Mutating an antibody Fv against the ATP synthase epsilon chain

The target is a bacterial ATP synthase epsilon chain: MDKLQLEVLTPGRILLETEADHVVLPGSMGEMGILPQHIPVVTMLNGGVLSYFVGQKQSYLAVQGGYAQVDNNHVTVLVERAAFAEEIDVVVAEQDEKEAAEHLKQLLSKSSSRATEEEYEVERKRAAAYEAQLLWAIARQAASQHK

The starting Fv, with VH and VL each numbered sequentially: VH: QVQLQQSGPGLVKPSGTLSLTCAVSGALIIYYAYLSWVRQSPGRGLEWIGGINSWGSTYYSPSLKSRVTMSVDQPKNQFSLHLTSVTAADTAVYYCARLEDNSEYWGQGTLVTVSS VL: DIQLTQSPSSLSVSVGDRVTITCRASQARFIVVAWYQQKPGKAPKLLLYATDQLASGVPSRFSGSGSGTDFTLTISSLQPEDFATYYCQHMILNQFFGGGTKVEIK

Predicted complex (target, then binder):
């Protein structure tokens, strides 16, 4: 009976190593179901919910900022952030979403004024960081709905 | 004065690829601006296809994202839309748009018909 | 997928009336909206962005407000040129449009 080998890695640690019957990835081109004998693929991941099945049990993680690689029944997930649904504090995630969205709203409200190229790059990186925080907060909230 | 000029074929065969280009004049195509594609089926409302926000992230409509790409050609000051595997449901007027500060500029619109 | 629902779908009004159009997100999520006006055969015209900021050249009779999942476009005193269809659009991440509100003469 074929099984998948699922690994979920973040900077500094391996969050999850397990055998799974089925993995569902939040792929950038759409949700992807991975079964044993899947063709080789590399996909960027949207922030969202990764799930996997062991028997009839489905387990859920929030993930943000990375990609997945599938080859020879190995599913390797490399992301900046991941959390098990059971460990998510939904109140914190909701506050993180509000904070990030308010900062992004402020950026949208300003007329662009003349900025140096260096000032522009700082603002762009800051905006991208708040966008990542927003997506991570949304992923955590979505995963927590499966507790 | 900023102007957006659309080009591309108005007739596409089913299962083919819809390709449109938006040429920007009067401003450089840069990260300070939000660039987008929007469509409107005959007699229906507006549908956002995708966009590149002012800090460089690209987003596509979830219902289209498996079939759509946008690209930027900085030397030509143009951005483009490609939609694959089209059906009659993709028949619409397609608009490109650019948001800059508190102003928005639209292309003239292109009716694309998907028919054999 | 998040849906934006505009209410009402159409309005029958007179010049001088105060017009209120609402836009509601289908999920409890932080939303920042833009508002557009469209006349038949024309590209949409931006009225407001970032929920409550007037676009360049838009008259002050137009205003926007709202937070959370509920947003409002207000025309304080309708003018003859304001008969059109109005759309809301989410501005952060995926940028869905609402279904539109047709404002027509009574």
């Amino acid at each position: 009976m074929d099984k998948l080998q699922l690994e979920v890695l973040t900077p500094g640690r391996i969050l999850l190593e397990t055998e799974a019957d089925h993995v569902v990835l939040p792929g950038s081109m759409g949700e992807m179901g991975i079964l044993p004998q899947h063709i080789p693929v590399v996909t960027m991941l949207n922030g969202g919910v990764l799930s996997y099945f062991v028997g009839q049990k489905q387990s859920y993680l929030a993930v943000q900022g990375g990609y997945a690689q599938v080859d020879n029944n190995h599913v390797t997930v490399l992301v900046e952030r991941a959390a098990f649904a059971e460990e998510i504090d939904v109140v914190v995630a909701e506050q993180d979403e509000k904070e990030a969205a308010e900062h992004l709203k402020q950026l949208l409200s300003k007329s662009s004024s003349r900025a140096t190229e260096e000032e522009y790059e700082v603002e762009r990186k800051r905006a991208a960081a708040y966008e990542a925080q927003l997506l991570w907060a949304i992923a955590r909230q979505a995963a927590s709905q499966h507790k | 004065q900023v102007q957006l000029q659309q080009s591309g074929p108005g007739l596409v065969k089913p299962s083919g690829t819809l390709s449109l280009t938006c040429a920007v004049s009067g401003a450089l195509i840069i990260y300070y601006a939000y660039l987008s594609w929007v469509r409107q089926s005959p007699g229906r409302g507006l549908e956002w296809i995708g966009g590149i926000n002012s800090w460089g992230s690209t987003y596509y409509s979830p219902s289209l994202k498996s079939r759509v790409t946008m690209s930027v050609d900085q030397p030509k000051n143009q951005f483009s839309l490609h939609l694959t595997s089209v059906t009659a449901a993709d028949t619409a007027v397609y608009y490109c748009a650019r948001l800059e500060d508190n102003s928005e500029y639209w292309g003239q619109g292109t009716l694309v018909t998907v028919s054999s | 997928d998040i849906q934006l629902t505009q209410s009402p779908s159409s309005l029958s009004v007179s010049v001088g009336d105060r017009v209120t159009i609402t836009c509601r997100a289908s999920q409890a999520r932080f939303i920042v909206v833009a508002w557009y006006q469209q006349k038949p055969g024309k590209a949409p015209k931006l009225l407001l962005y970032a929920t409550d900021q007037l676009a360049s050249g838009v008259p002050s009779r137009f205003s926007g407000s709202g937070s959370g999942t509920d947003f409002t476009l207000t025309i304080s005193s309708l003018q003859p040129e304001d008969f059109a269809t109005y759309y809301c659009q989410h501005m952060i991440l995926n940028q869905f449009f609402g279904g539109g509100t047709k404002v027509e003469i009574k």

No experiment stands behind the structures or binding outcomes described here; all are computed predictions.

1. VL Phe30→Tyr/Tyr49→Trp/Gln53→Leu is predicted to bind more weakly than the starting design. In CDR-L1, the ring at position 30 leaves target Glu97 for Lys98 and Ala101. The bulkier framework Trp49 rests on target Leu108 instead of Ser109, while position 53 in CDR-L2 only grazes Ser109 either way. Contacts are mostly traded, and no single mutation can be blamed. The starting design remains the incumbent.

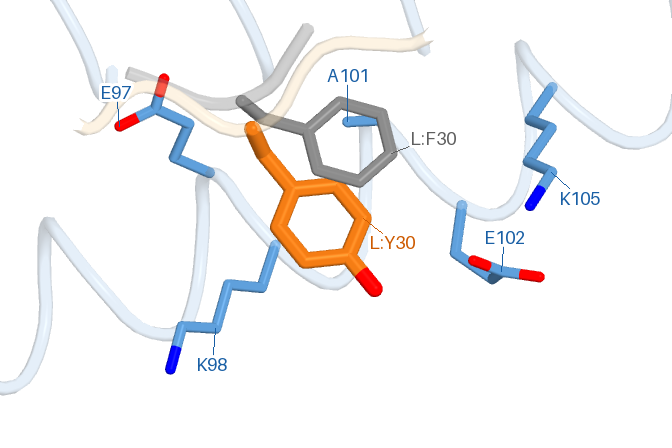
VL Phe30→Tyr near target Glu97, Lys98 and Ala101, with the old side chain in gray, the new one in orange and target residues in blue. Only one of the repeated predictions is pictured each time, with dashes for its possible hydrogen bonds; the text goes by what most predictions agree on, which may be fewer bonds.

2. VH Ser54→Ala is predicted to be neutral. This CDR-H2 residue hydrogen-bonds to target Tyr120 through its backbone, which alanine can do too, so the serine hydroxyl seems dispensable. VH Tyr31 also picks up a hydrogen bond to target Glu117, without evident benefit. The incumbent keeps its serine.

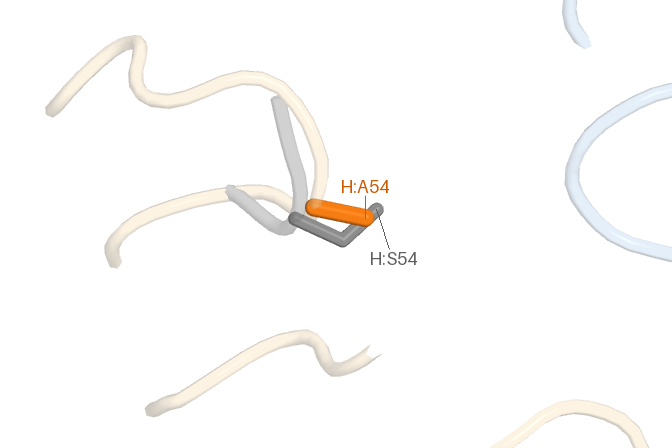
VH Ser54→Ala, with no target residue close enough to be drawn.

3. VH Ile30→Leu leaves predicted affinity about the same. In CDR-H1, isoleucine has no lasting contact with the target, whereas leucine makes a backbone hydrogen bond to target Tyr120. Moving the side chain's branch point may let the loop settle differently, but that brings no clear advantage, and the mutant is set aside.

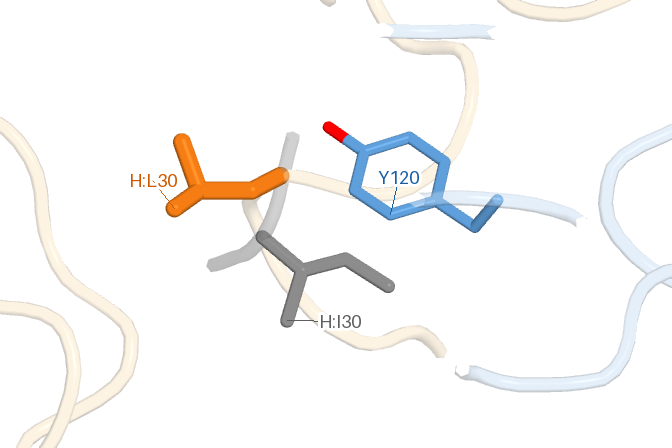
VH Ile30→Leu beside target Tyr120.

4. VH Ile30→Leu/Tyr31→Arg/Tyr32→Gly is favored by the calculation. In the starting design, both CDR-H1 tyrosines lean on target Tyr120. Now Arg31 forms a salt bridge with target Glu117, the backbone of Gly32 hydrogen-bonds to Tyr120, and Leu30 just brushes that ring. This helix may be better served by a complementary charge and a close backbone approach than by aromatic bulk. Leu30 alone is neutral, which points toward the other mutations or the combination. This mutant becomes the incumbent.

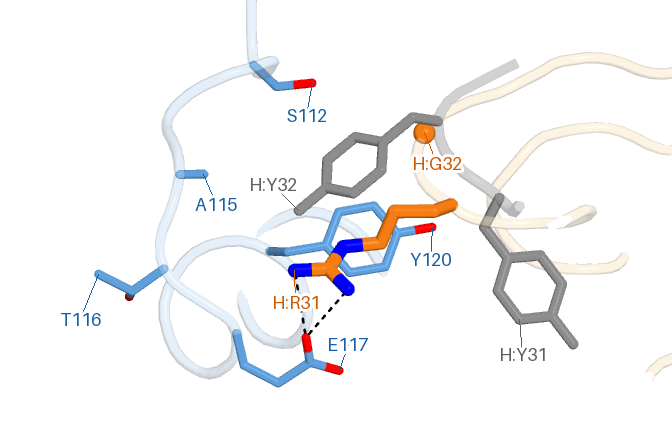
VH Tyr31→Arg/Tyr32→Gly with target Ser112, Ala115, Glu117 and Tyr120.

5. VH Tyr34→Met/Ser54→Gln with VL Val32→Asn is predicted to be strongly deleterious. VH position 34 stays off the target, and VL Asn32 touches target Lys105 as valine does. The larger change is in CDR-H2, where Gln54 gives up the backbone bond to target Tyr120 to lie against Leu108 and hydrogen-bond to Ser111. VH Trp55 shifts toward target Leu107, Leu108 and Glu123, losing Ala128 and its hydrogen bond to Glu131. VH Gly32 also loses its bond to Tyr120. The longer side chain at 54 may displace the loop, though it is not tested alone. The incumbent stands.

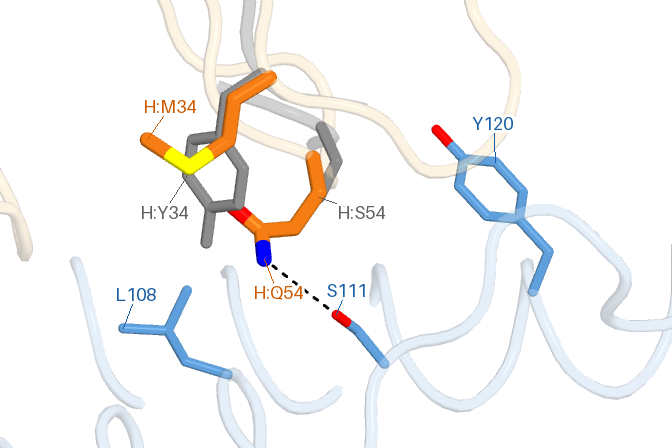
VH Tyr34→Met/Ser54→Gln with target Leu108, Ser111 and Tyr120.

6. VL Val32→Ile is predicted to be harmless, but no improvement. The larger CDR-L1 side chain keeps its contact with target Lys105 and reaches Leu108 as well. Meanwhile, VL Ile92 loses touch with target Leu104, so gain and loss may cancel. Valine stays.

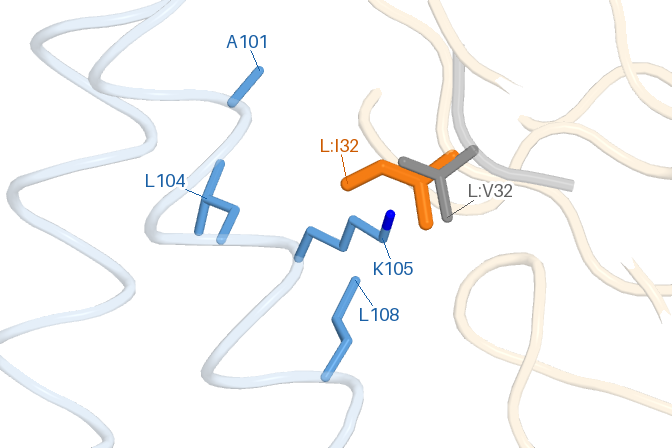
VL Val32→Ile facing target Ala101, Leu104, Lys105 and Leu108.

7. With VH Tyr59→Phe, predicted affinity is lower. The CDR-H2 ring still lies against target Glu131, but without a hydroxyl it cannot donate a hydrogen bond to the carboxylate. Since only that hydroxyl is removed, this is fairly direct evidence that the bond matters in the model. Tyrosine is retained.

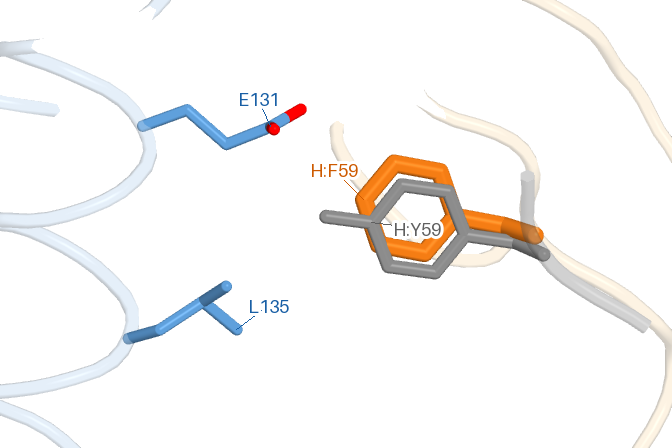
VH Tyr59→Phe beside target Glu131 and Leu135.

8. VH Tyr59→Trp with VL Phe30→His/Tyr49→Arg is heavily disfavored by the calculation. In the incumbent, VH Tyr59 bonds to target Glu131, VL Phe30 now rests on target Ala101, and VL Tyr49 skims target Leu108 and Ser109. The mutant cannot be placed reliably on the target, so its contacts are unknown. Losing the Tyr59 hydroxyl plausibly contributes, as in the previous mutant. None of the mutations is kept.

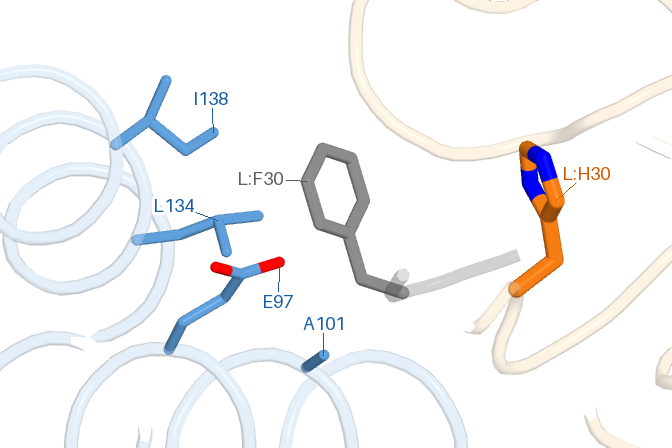
VL Phe30→His, with the mutant laid onto the incumbent's pose, near target Glu97, Ala101, Leu134 and Ile138.

9. VH Leu30→Glu with VL Arg29→His/Ile92→Val is predicted to bind far more weakly. Again, no trustworthy complex emerges, leaving only the old contacts as clues. VL Arg29 forms a salt bridge with target Glu97, which a shorter, mostly uncharged histidine is unlikely to preserve. Valine shortens the CDR-L3 side chain that meets target Leu104, and VH Glu30 adds a charge where leucine grazes target Tyr120. Any of these could contribute, and the incumbent is unchanged.

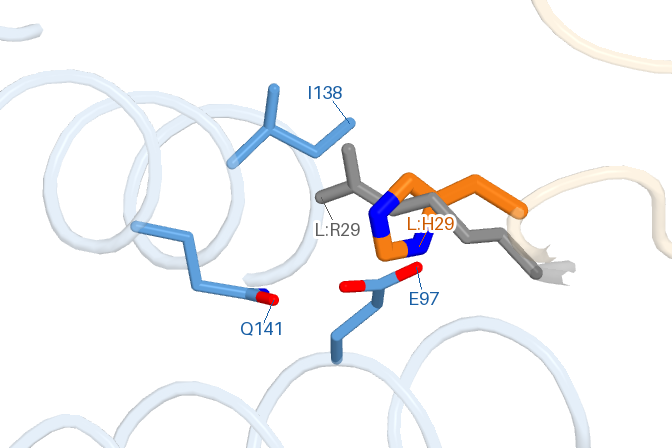
VL Arg29→His, with the mutant laid onto the incumbent's pose, near target Glu97, Ile138 and Gln141.

10. VH Asn102→Asp with VL Phe30→Tyr/Leu93→Gly is predicted to be very harmful. Position 102 in CDR-H3 has no persistent target contact in either form, and the VL ring at 30 moves from target Ala101 to Lys98. In CDR-L3, Leu93 nestles against target Leu134 and Leu135, and glycine gives up that contact. Uncovering a hydrophobic patch while loosening the loop is a plausible cause, although the mutations are not separated here. The mutant is dropped.

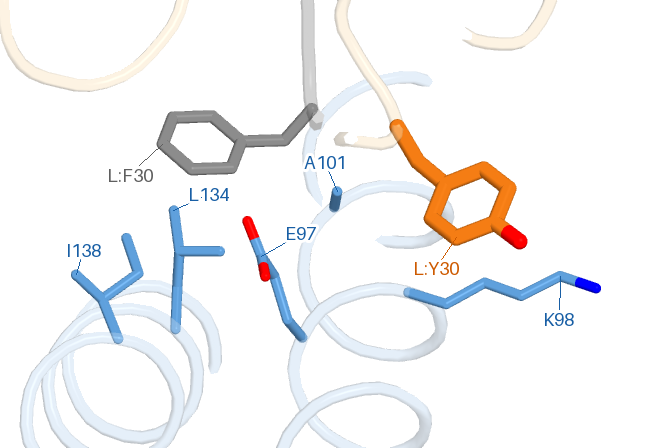
VL Phe30→Tyr with target Glu97, Lys98, Ala101, Leu134 and Ile138.

11. For VL Arg29→Met, predicted affinity is much lower. Methionine preserves this CDR-L1 position's packing against target Glu97 and Ile138, but cannot form the salt bridge to Glu97. A long, flexible side chain is apparently not enough, and the positive charge looks like the important ingredient. Arginine stays.

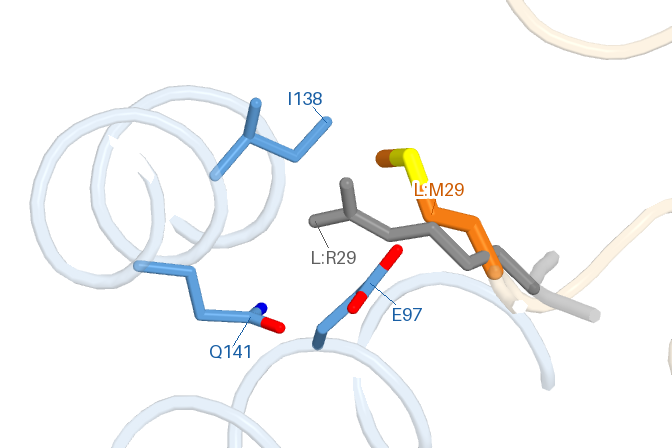
VL Arg29→Met beside target Glu97, Ile138 and Gln141.

12. VL Asn94→Glu is predicted to be beneficial. Neither residue at this CDR-L3 position makes a stable contact with the target, and the only new contact is elsewhere, between VH Lys65 and target Met29. The contacts do not readily explain the gain, which might reflect loop shape or longer-range electrostatics. The Glu94 mutant becomes the incumbent.

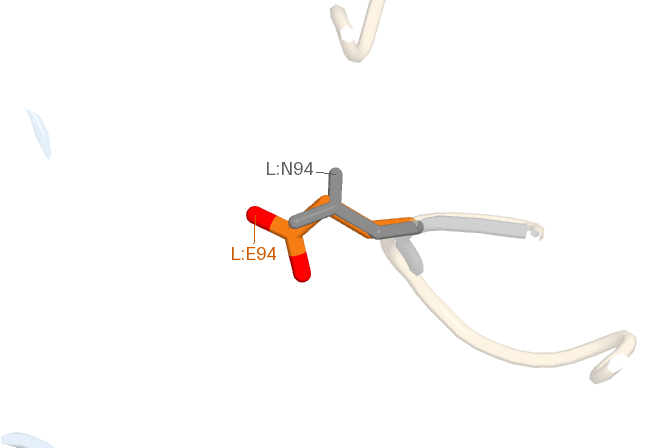
VL Asn94→Glu, with no target residue near enough to be shown.

13. VL Gln53→Glu is neither favored nor disfavored by the calculation. Glutamine sits clear of the target in CDR-L2, and glutamate only just reaches target Ser109. Elsewhere, VH Asp101 loses a hydrogen bond to the backbone of target Ser113, at no evident net cost. Position 53 seems too peripheral for the charge to matter much, and glutamine is kept.

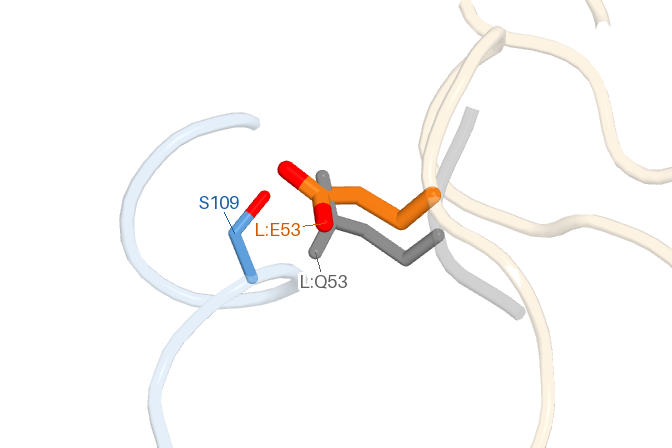
VL Gln53→Glu near target Ser109.

14. VH Arg31→Asn/Asp101→Thr with VL Ile92→His is predicted to be severely deleterious. In the incumbent, VH Arg31 pairs with target Glu117, while VH Asp101 in CDR-H3 sits against target Ser111 and hydrogen-bonds to the backbone of Ser112 and Ser113. VL Ile92 touches target Leu104 and Leu108. The mutant has no dependable modelled pose, but removing those charges and putting a polar ring against leucines could each weaken the interface. The incumbent holds.

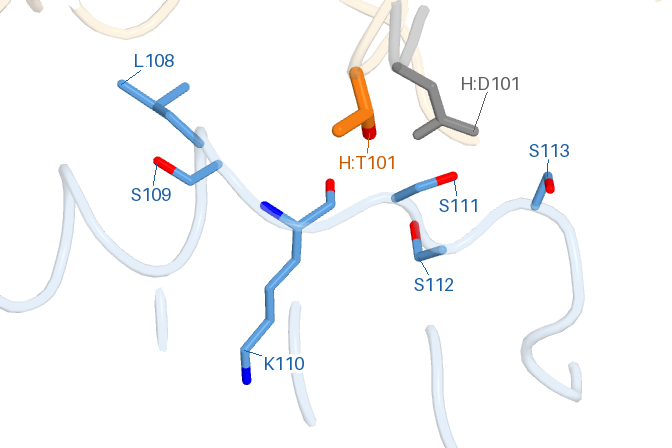
VH Asp101→Thr, with the mutant laid onto the incumbent's pose, alongside target Leu108 through Ser113.

15. VH Ser54→Val with VL Arg29→His/Tyr49→Ser is predicted to bind much more weakly. VL His29 still touches target Glu97 and bonds to it through the backbone, but the salt bridge and the Ile138 contact are gone. VL Ser49 falls out of reach of the target. VH Val54 moves onto target Leu108, and VH Trp55 slides toward target Leu107, Tyr120 and Glu123, giving up Ala128 and its bond to Glu131. VH Leu30 also loses the backbone bond to Tyr120 that it makes in the incumbent. The resemblance to mutant 5 suggests that position 54 has little room, though the missing arginine could account for much of the damage. Nothing is carried forward.

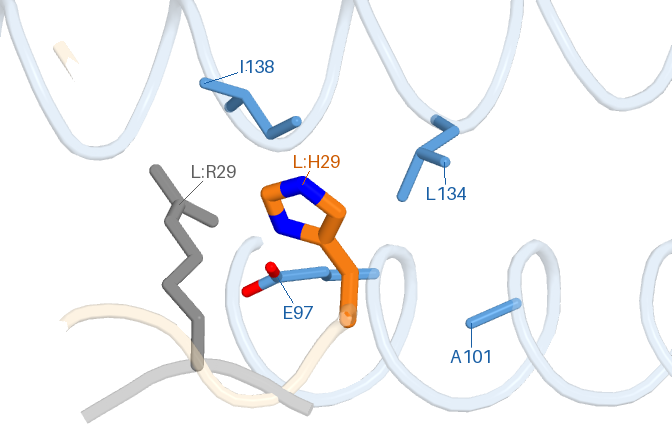
VL Arg29→His, with the incumbent laid onto the mutant's pose, near target Glu97, Ala101, Leu134 and Ile138.

16. VH Tyr34→Ser/Asn102→Asp with VL Phe30→Tyr is predicted to bind more tightly. Where VL Phe30 touches target Ala101, tyrosine spreads across Lys98, Ala101 and Glu102 and hydrogen-bonds to Glu102. Neither mutated VH position steadily contacts the target before or after, but VH Trp55 gains a backbone hydrogen bond to target Arg124. Tyr30 also appears in the disfavored mutants 1 and 10, without the Glu102 bond, so any benefit seems to depend on context. The presence of both Tyr30 and Asp102 here adds to the suspicion of VL Gly93 in mutant 10. All three mutations are kept.

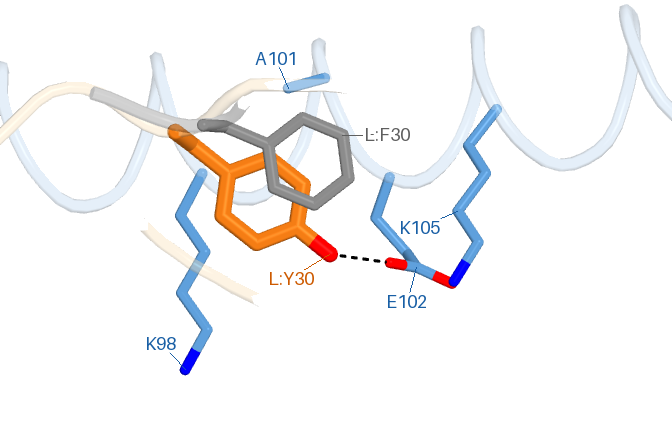
VL Phe30→Tyr with target Lys98, Ala101, Glu102 and Lys105.

Mutant 16 is the best design overall, with a confidently modelled interface and much higher predicted affinity than the start. It carries VH Ile30→Leu/Tyr31→Arg/Tyr32→Gly/Tyr34→Ser/Asn102→Asp and VL Phe30→Tyr/Asn94→Glu.

Its sequence is: VH: QVQLQQSGPGLVKPSGTLSLTCAVSGALILRGASLSWVRQSPGRGLEWIGGINSWGSTYYSPSLKSRVTMSVDQPKNQFSLHLTSVTAADTAVYYCARLEDDSEYWGQGTLVTVSS VL: DIQLTQSPSSLSVSVGDRVTITCRASQARYIVVAWYQQKPGKAPKLLLYATDQLASGVPSRFSGSGSGTDFTLTISSLQPEDFATYYCQHMILEQFFGGGTKVEIK

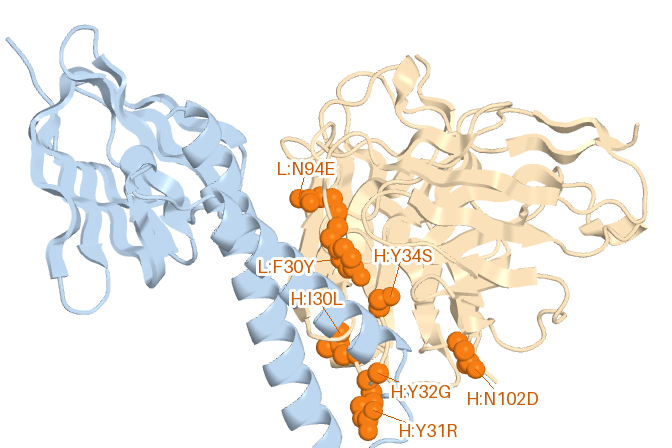
The final complex, with the target in pale blue, the binder in pale orange and side chains that differ from the start as orange spheres.

The predictions favor a binder that gives the target's helical glutamates charged or hydrogen-bonding partners. The clearest cases are VL Arg29 against target Glu97 and the VH Tyr59 hydroxyl against target Glu131, each supported by a single mutation. VH Asn53, Trp55 and Ser57 also bond to Glu131. VH Arg31 at target Glu117 and VL Tyr30 at target Glu102 fit the pattern, although both arrive with other mutations. Beyond the glutamates, VH Asp101 holds the target's loop at Ser111 and Ser112, and the backbones of VH Leu30 and Ser54 engage target Tyr120.

Around these polar anchors, the favored designs keep hydrophobic side chains: VH Trp55 against target Leu104 and the helix from Arg124 to Glu131, VL Ile92 on target Leu104, and VL Leu93 on target Leu134 and Leu135. Valine or isoleucine serves at VL 32, and VH 54 appears best kept small, as serine or alanine. VL Glu94 is preferred despite making no direct contact. The calculations argue against removing the charge at VL 29 or the hydroxyl at VH 59 and, less conclusively, against stripping the side chain from VL 93 or adding bulk at VH 54.